Side-chain replacements in a minibinder for an HTH merR-type protein

The target was an HTH merR-type domain-containing protein.

Target sequence: MNTQYTITELAREFDVTPRAIRFYEDQGLLSPSREGSSGLRRVYSGRDRTRLKLTLRGKRLGFTLSEIRDLLDVYESPTDTVPQLHAFLATVARHREVLERQLEDLNATLEDLAQYETQARSLLDKSTREAKPA

Starting binder sequence: SEEPRSRIARRLARFARRLLRENGNDDPEIIERLELFAGFFALFVEDDDDDEDLLEYAQSFLKKAYNSLVSS

This is the structural model for those sequences.
Amino acid sequence: MNTQYTITELAREFDVTPRAIRFYEDQGLLSPSREGSSGLRRVYSGRDRTRLKLTLRGKRLGFTLSEIRDLLDVYESPTDTVPQLHAFLATVARHREVLERQLEDLNATLEDLAQYETQARSLLDKSTREAKPA
Amino acid sequence: SEEPRSRIARRLARFARRLLRENGNDDPEIIERLELFAGFFALFVEDDDDDEDLLEYAQSFLKKAYNSLVSS
């Protein structure tokens, strides 16, 4: 099991740019070690790799980076979980409501497209029959 | 509706239940909160994900969350 990664290895694995990975570090999502003679070489841990993976998934689900950081920090350091869990639940509930509304809109759009398809096929059939009146 | 679809999510749910059973905890509030925490993590896991490092990450922090809940 690889427990250390370079920024290039992570960028390649997750198909993101090194600039994005550095930005996630700046946002508190990743905490690489600094190594090398100048202290400029970033070394990412297995924990960092896992947090990057979860960050990218959270973004695909529509969470902000700030929300993802807060959620991951609750997971890692649940020192006083009751107020933090209430805030966590509120964030999840708000995001779920947004997604449910998007799903409703998508379903309505699919129904509209099906109706437009039916109408267009009917007009095509009518135009074909009327093109050659006997 | 009974079992999570992903392998990691199913293993995490079983881990949460084992954690409660091994500690003899039957407090409904602790059970509900731990299961919610496990369930929310499973939202971030794709159905075909088999990353053992991700599972270990989630298990380690479920145990920490449990200990925090019972001590508060």
């Amino acid at each position: 099991m690889n427990t250390q990664y370079t920024i290039t290895e992570l960028a390649r694995e997750f198909d993101v740019t090194p600039r994005a990975i550095r930005f996630y570090e700046d946002q508190g999502l990743l905490s690489p070690s600094r190594e090398g003679s100048s202290g400029l070489r970033r070394v990412y841990s297995g924990r960092d790799r896992t947090r990057l993976k979860l960050t990218l998934r959270g973004k695909r689900l529509g969470f902000t980076l700030s929300e993802i950081r807060d959620l991951l920090d609750v997971y890692e350091s649940p020192t006083d979980t009751v107020p933090q869990l209430h805030a966590f639940l509120a964030t999840v509930a708000r995001h779920r409501e947004v997604l449910e509304r998007q799903l409703e809109d998508l379903n309505a759009t699919l129904e509209d497209l099906a109706q437009y398809e039916t109408q267009a096929r009917s007009l095509l059939d009518k135009s074909t029959r009327e093109a050659k009146p006997a | 509706s009974e079992e999570p679809r992903s392998r990691i999510a199913r293993r995490l749910a079983r881990f949460a239940r084992r954690l409660l059973r091994e500690n003899g905890n039957d407090d409904p509030e602790i059970i509900e909160r731990l299961e919610l925490f496990a369930g929310f993590f499973a939202l971030f896991v794709e159905d075909d994900d088999d990353d053992e490092d991700l599972l270990e990450y989630a298990q380690s922090f479920l145990k920490k969350a449990y200990n925090s809940l019972v001590s508060s």

Every structure, and every verdict on whether binding rose, fell or held, came from computation rather than measurement.

1. Computed for Arg33→Val, Glu46→Tyr and Leu54→Met in the binder: weaker binding. The starting design remained the incumbent. Glu46 had formed a salt bridge with the target's Arg57, which tyrosine cannot do, and binder Leu54 had rested against the target's own Leu54. The new complex could not be placed reliably, so the cause stayed uncertain.

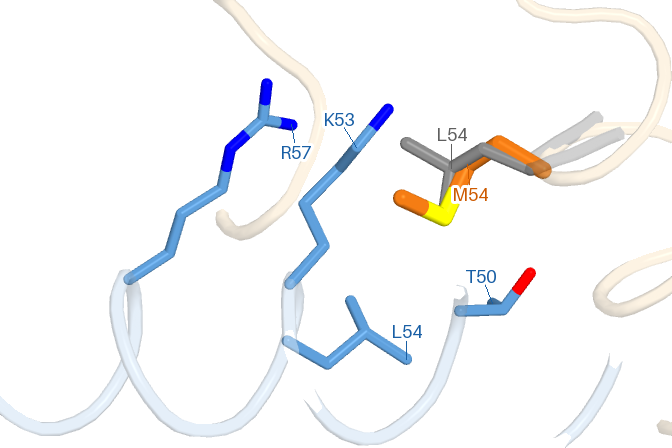
Leu54→Met is shown near target Thr50, Lys53, Leu54 and Arg57, with the old side chain gray, the new one orange and target residues blue. Throughout, dashed lines are the polar contacts of just the one model drawn; some don't hold up in repeat predictions, and the text doesn't count them.

2. Where Phe40→Tyr, Leu54→Pro and Leu69→Val were made, predicted affinity slipped sharply, and they were dropped. Again no dependable arrangement emerged. Phe40 had lain against the target's Leu71, Phe88 and Val92, an oily patch that may not welcome a hydroxyl, and proline could have disturbed the binder's third helix.

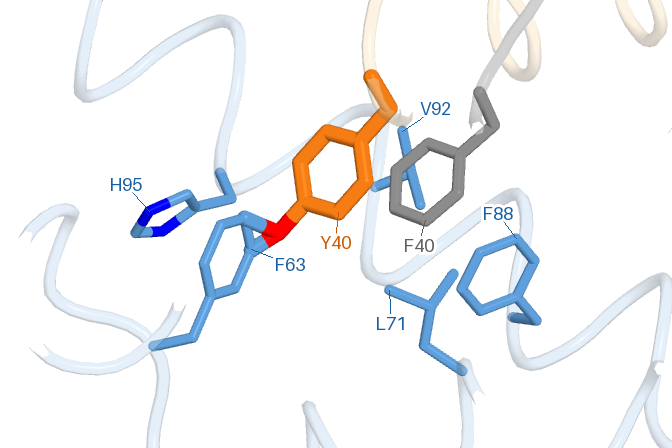
Phe40→Tyr is shown with target Leu71, Phe88 and Val92.

3. With Phe40→Met alone, recognition of the target was predicted to improve, giving a new incumbent. Methionine, on the binder's second helix, kept only target Phe88 of the ring's partners, but binder Phe44 reached target Leu71 and binder Phe61 reached target Pro78. Perhaps the flexible chain let its neighbors settle in this particular setting.

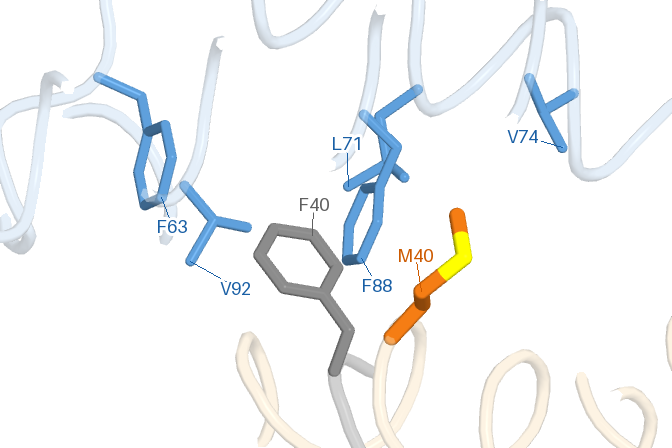
Phe40→Met is shown with target Leu71, Phe88 and Val92.

4. Owing to Phe37→Val, Met40→Phe and Phe61→Tyr, the modelled complex weakened, and the incumbent stood. The binder shifted. Phe40 regained target Leu71 and Val37 met target Tyr75, but the ring at 61 traded target Val74 and Pro78 for Glu76. Binder Lys64 and Ser68 also let go of that proline, so a looser hold there may have mattered.

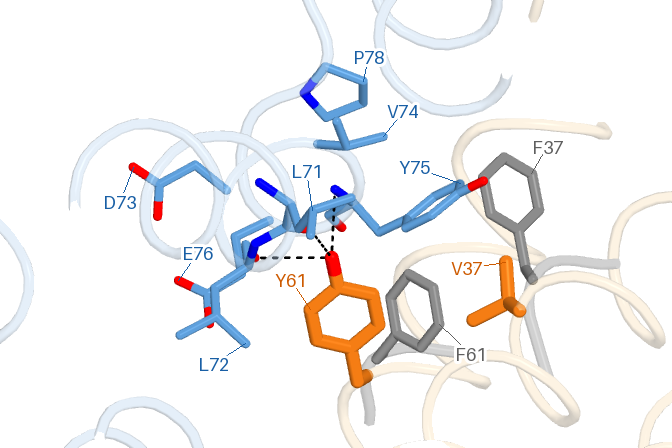
Phe61→Tyr and Phe37→Val are shown with target Val74, Tyr75, Glu76 and Pro78.

5. Computed for Phe37→Leu and Phe41→Tyr: weaker binding, so neither was kept. Leu37 only grazed the target, much as its predecessor had. Tyr41 retained target Leu54 and Tyr75 and added a hydrogen bond involving backbone with the latter. However, binder Tyr57 lost target Tyr75, while binder Phe61 and Lys64 lost target Pro78, which possibly outweighed that bond.

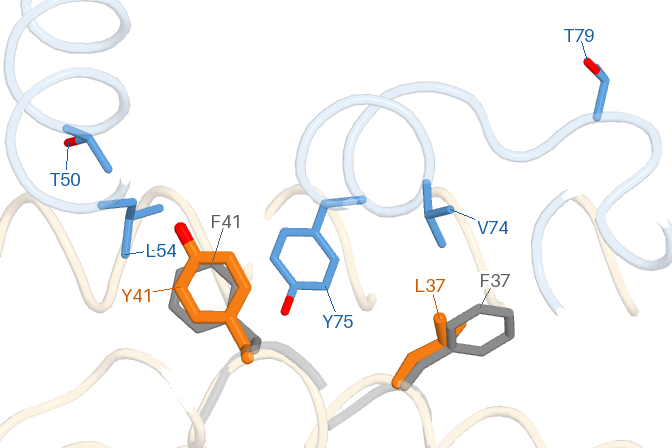
Phe41→Tyr and Phe37→Leu are shown with target Leu54, Val74 and Tyr75.

6. Where Phe37→Tyr and Val45→Ala were made, predicted affinity climbed, and both entered the incumbent. Tyr37 found no lasting partner, but Ala45 made a hydrogen bond involving backbone with target Arg57. Binder Asp48 took over target Lys53 from binder Asp49 and also paired with Arg57, while binder Asp53 bonded to target Tyr5. The smaller alanine may have let the acidic loop approach this basic surface, though it was not tested alone.

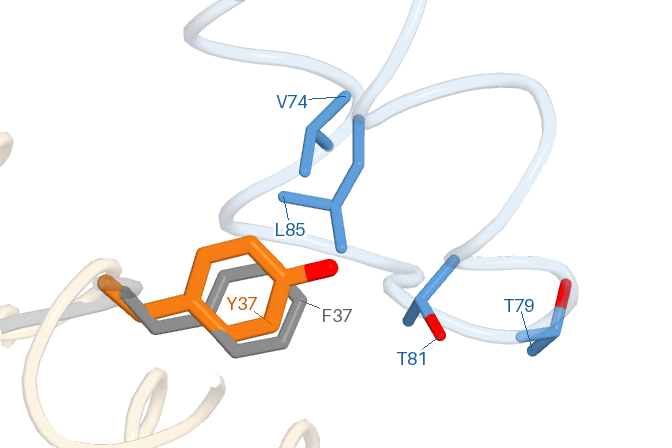
Phe37→Tyr is shown with target Val74, Thr79, Thr81 and Leu85.

7. With Phe61→Leu and Ala65→Ile, recognition was predicted to deteriorate greatly, and the pair was discarded. Phe61 had spanned target Val74, Tyr75 and Pro78, whereas leucine touched Tyr75 and Glu76. Position 65 also left that proline for Tyr75, which binder Phe41 no longer reached. A broad ring beside a small residue apparently fitted this surface better than two branched chains.

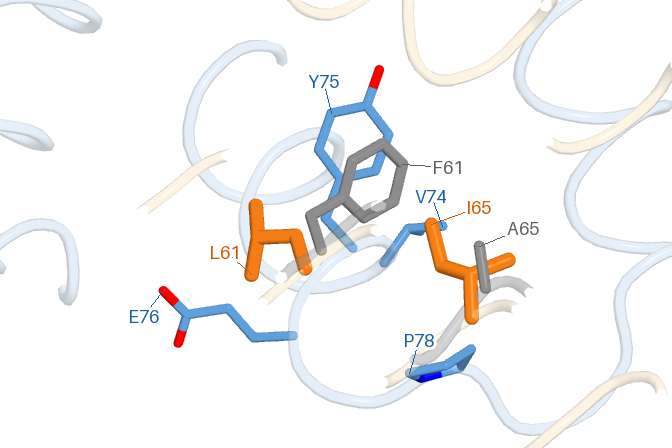
Phe61→Leu and Ala65→Ile are shown with target Val74, Tyr75, Glu76 and Pro78.

8. Owing to Glu46→Gly, Asp50→Glu and Ser68→Tyr, the modelled complex strengthened and became the incumbent. Ser68 had bonded to the backbone of target Pro78; tyrosine lay along target Thr79 and Asp80 and bonded to the latter's backbone. Position 50 still had no steady partner, and Gly46 gave up salt bridges to target Arg57 and Arg60. Wider coverage of the target's loop plausibly compensated.

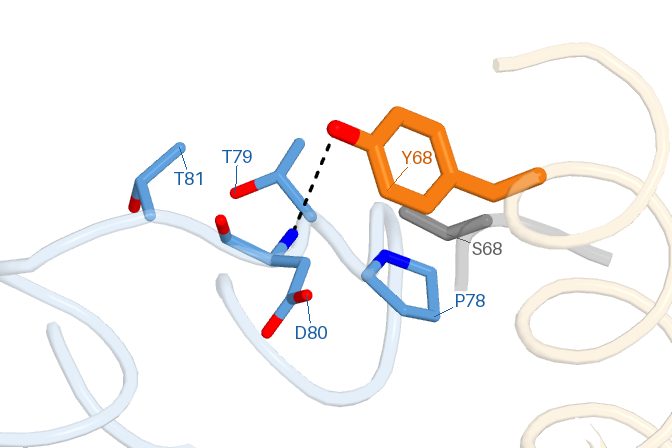
Ser68→Tyr is shown with target Pro78, Thr79 and Asp80.

9. Computed for Met40→Phe, Leu43→Ala and Tyr57→Phe: much weaker binding, leaving the incumbent in place. Tyr57 had nestled among target Arg47, Thr50, Arg51, Leu54, Tyr75 and Glu76, hydrogen-bonding to Arg51 and Glu76. In the repositioned binder, Phe57 met only target Leu54, Leu71 and Tyr75. The missing hydroxyl was one suspect, but Ala43 also surrendered target Val92 and His95.

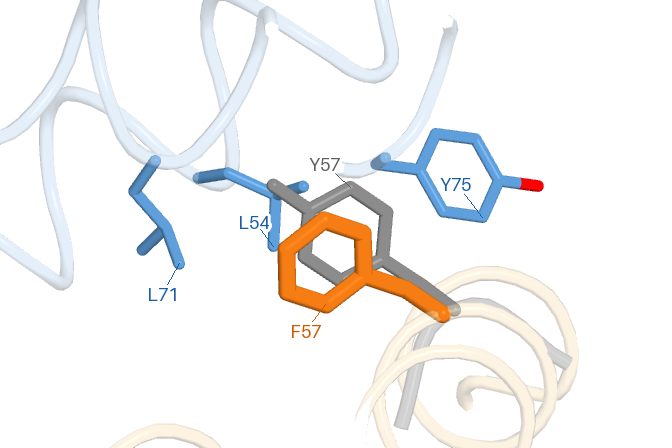
Tyr57→Phe is shown with target Leu54, Leu71 and Tyr75, the old binder laid onto the new pose.

10. Where Phe41→Tyr, Lys64→Tyr and Ala65→Arg were made, predicted affinity fell steeply, and none was retained. Tyr41 kept the same partners, but Tyr64 forfeited lysine's salt bridge and backbone bond to target Glu76. Arg65 bonded to the backbone of target Val74, Ser77 and Pro78, yet binder Phe61 lost Pro78 and binder Tyr68 lost its bond to target Asp80. Crowding beside the loop may have contributed.

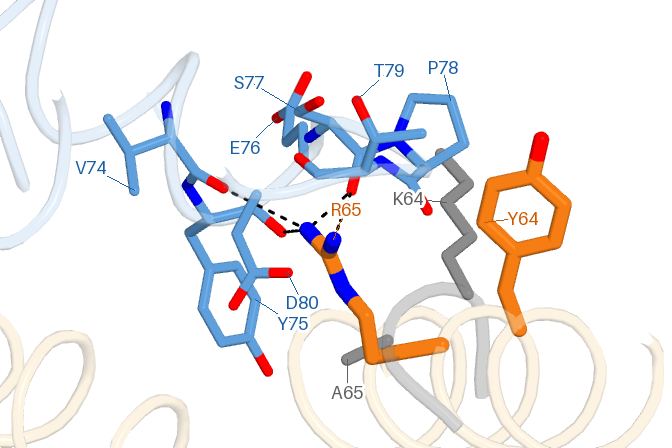
Ala65→Arg and Lys64→Tyr are shown with target Val74, Glu76, Ser77 and Pro78.

11. With Pro4→Asp, Ala9→Glu and Met40→Phe, recognition was predicted to improve, and all three were carried forward. Neither new acid touched the target consistently. Where methionine had met target Phe88, the ring now sat among Leu71, Tyr75, Thr81, Gln84 and Leu85, while binder Leu43 and Phe44 took up Phe88. This seat differed from the ring's original one, suggesting that the preference at 40 depended on its surroundings, though the acids could also have contributed.

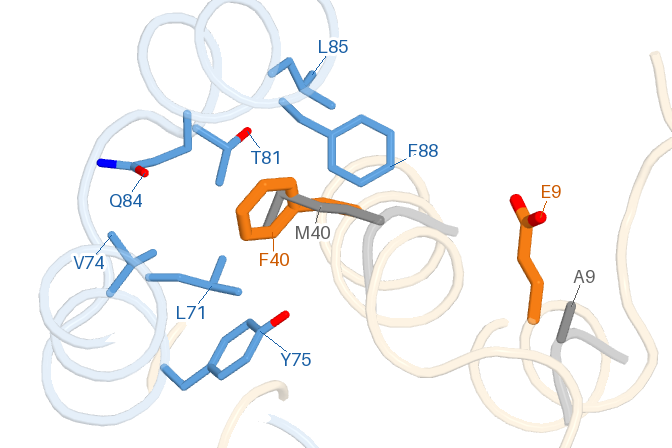
Met40→Phe and Ala9→Glu are shown with target Leu71, Tyr75, Thr81, Gln84 and Leu85.

12. Owing to Asp53→Glu, Lys64→Arg and Tyr68→Lys, the modelled complex weakened, so the incumbent stayed. The longer Glu53 kept target Tyr5 and Arg49 but lost Gly46 and Thr50. Arg64 bonded to the target's backbone but lacked lysine's salt bridge to Glu76, and Lys68 kept target Thr79 without Pro78. Conserving charge at 53 and 64 did not conserve their contacts.

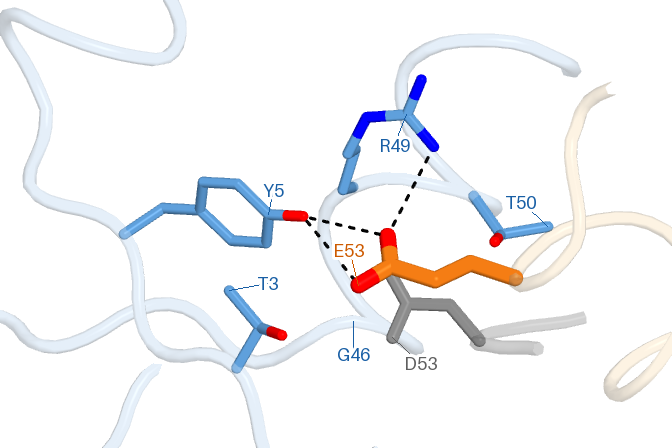
Asp53→Glu is shown with target Tyr5, Gly46, Arg49 and Thr50.

13. Computed for Phe41→Asn, Phe44→Met and Ala65→Met: far weaker binding, and the design was set aside. Phe44 had fitted among target Gly58, Leu61, Phe63, Leu71 and Phe88; with the binder displaced, methionine met only target Leu54 and Arg57. Asn41 swapped ring contact with target Tyr75 for a hydrogen bond, and Met65 moved from target Pro78 to Leu85. Losing two central rings probably removed much of the nonpolar fit.

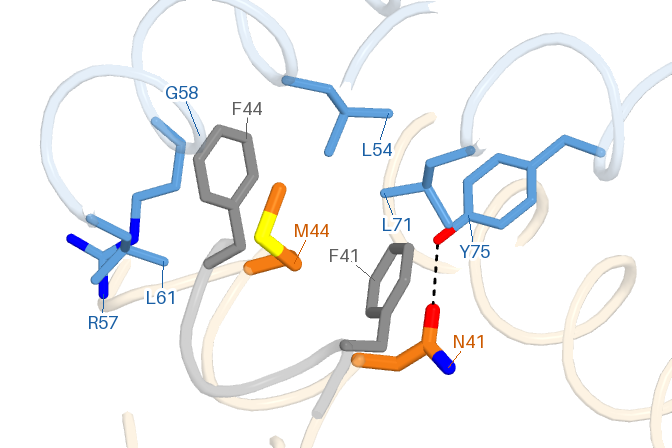
Phe44→Met and Phe41→Asn are shown with target Leu54, Arg57, Leu71 and Tyr75, the old binder laid onto the new pose.

14. Where Phe41→Leu, Phe44→Thr and Tyr57→Phe were made, predicted affinity dropped a long way, and the incumbent held. The new contacts were too uncertain to read. Still, threonine is too small to cover Phe44's hydrophobic site, and phenylalanine cannot repeat Tyr57's side-chain hydrogen bonding near target Arg51 and Glu76; either could have mattered.

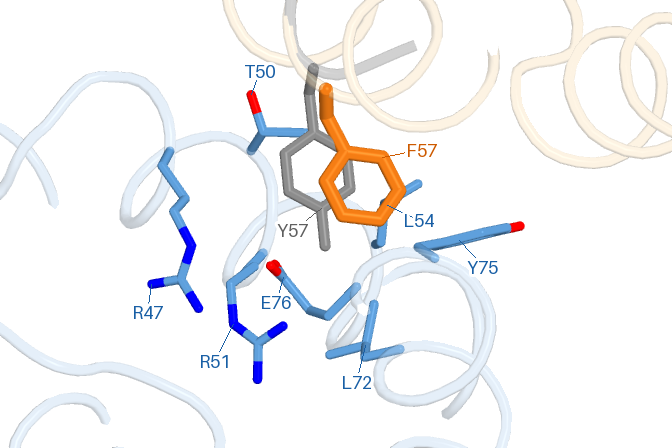
Tyr57→Phe is shown with target Arg51, Tyr75 and Glu76, the variant laid onto the earlier design's pose.

15. With Leu54→Phe, Tyr57→Gln and Phe61→Arg, recognition was predicted to deteriorate severely, and these too were dropped. No trustworthy binding geometry appeared. Binder Leu54 had been hydrogen-bonded to target Thr50, and both rings had flanked target Tyr75. Polar, flexible chains presumably made poor substitutes for those flat faces.

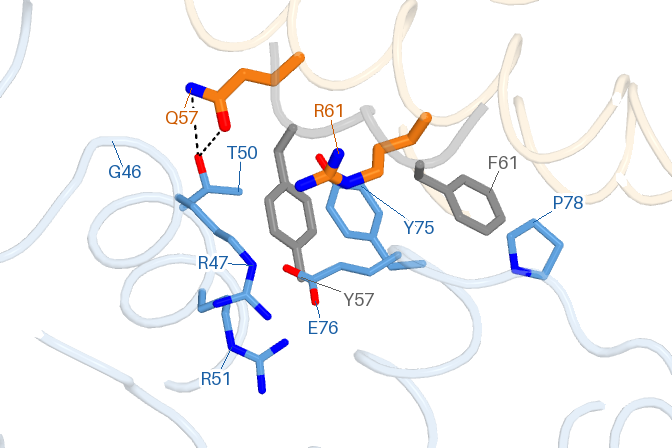
Tyr57→Gln and Phe61→Arg are shown with target Arg51, Tyr75, Glu76 and Pro78.

16. Owing to Phe40→Met, Leu43→Val and Phe44→Asn, the modelled complex weakened, and the incumbent remained. Met40 kept only target Thr81 and Leu85, and Val43 left target Phe88 for a bond with Arg57. Asn44 touched target Leu54 and Leu71 but abandoned Gly58, Leu61, Phe63 and Phe88. The hydrophobic site was probably underfilled, though the methionine that had helped earlier could not be singled out.

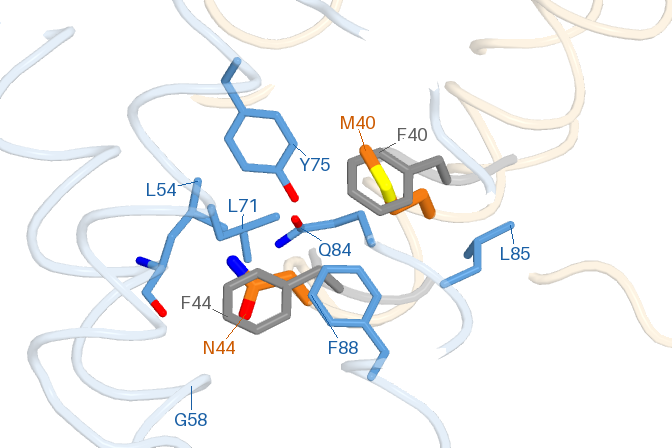
Phe44→Asn and Phe40→Met are shown with target Leu54, Leu71, Leu85 and Phe88.

The best design was the eleventh, predicted to bind far better than the start. It carried Pro4→Asp, Ala9→Glu, Phe37→Tyr, Val45→Ala, Glu46→Gly, Asp50→Glu and Ser68→Tyr, with Phe40 restored.

Final binder sequence: SEEDRSRIERRLARFARRLLRENGNDDPEIIERLELYAGFFALFAGDDDEDEDLLEYAQSFLKKAYNYLVSS

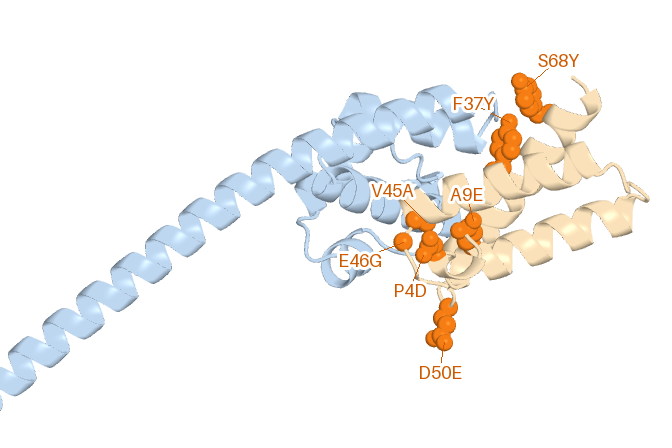
The whole final complex is shown with the target pale blue, the binder pale orange and side chains that differ from the start as orange spheres.

Since replacements mostly came in groups, the lessons remained inferences. The predictions favored an aromatic center on the binder: Phe44 in the hydrophobic site around target Leu61, Phe63, Leu71 and Phe88, Phe41 and Phe61 against target Tyr75, and Tyr57 bonding to target Arg51 and Glu76. Position 40 suited a large nonpolar chain, with phenylalanine or methionine preferred according to context.

At the edges, they favored binder acids at 48, 51 and 53 facing target Arg49 and Lys53, and binder Lys64 paired with target Glu76. A small Ala65 sat against target Pro78, with binder Tyr37 and Tyr68 along the same loop. They argued against shrinking the rings at 44 and 61, removing Tyr57's hydroxyl, replacing binder Phe41 or Leu54, enlarging Ala65, and trading broad nonpolar contact for an extra hydrogen bond.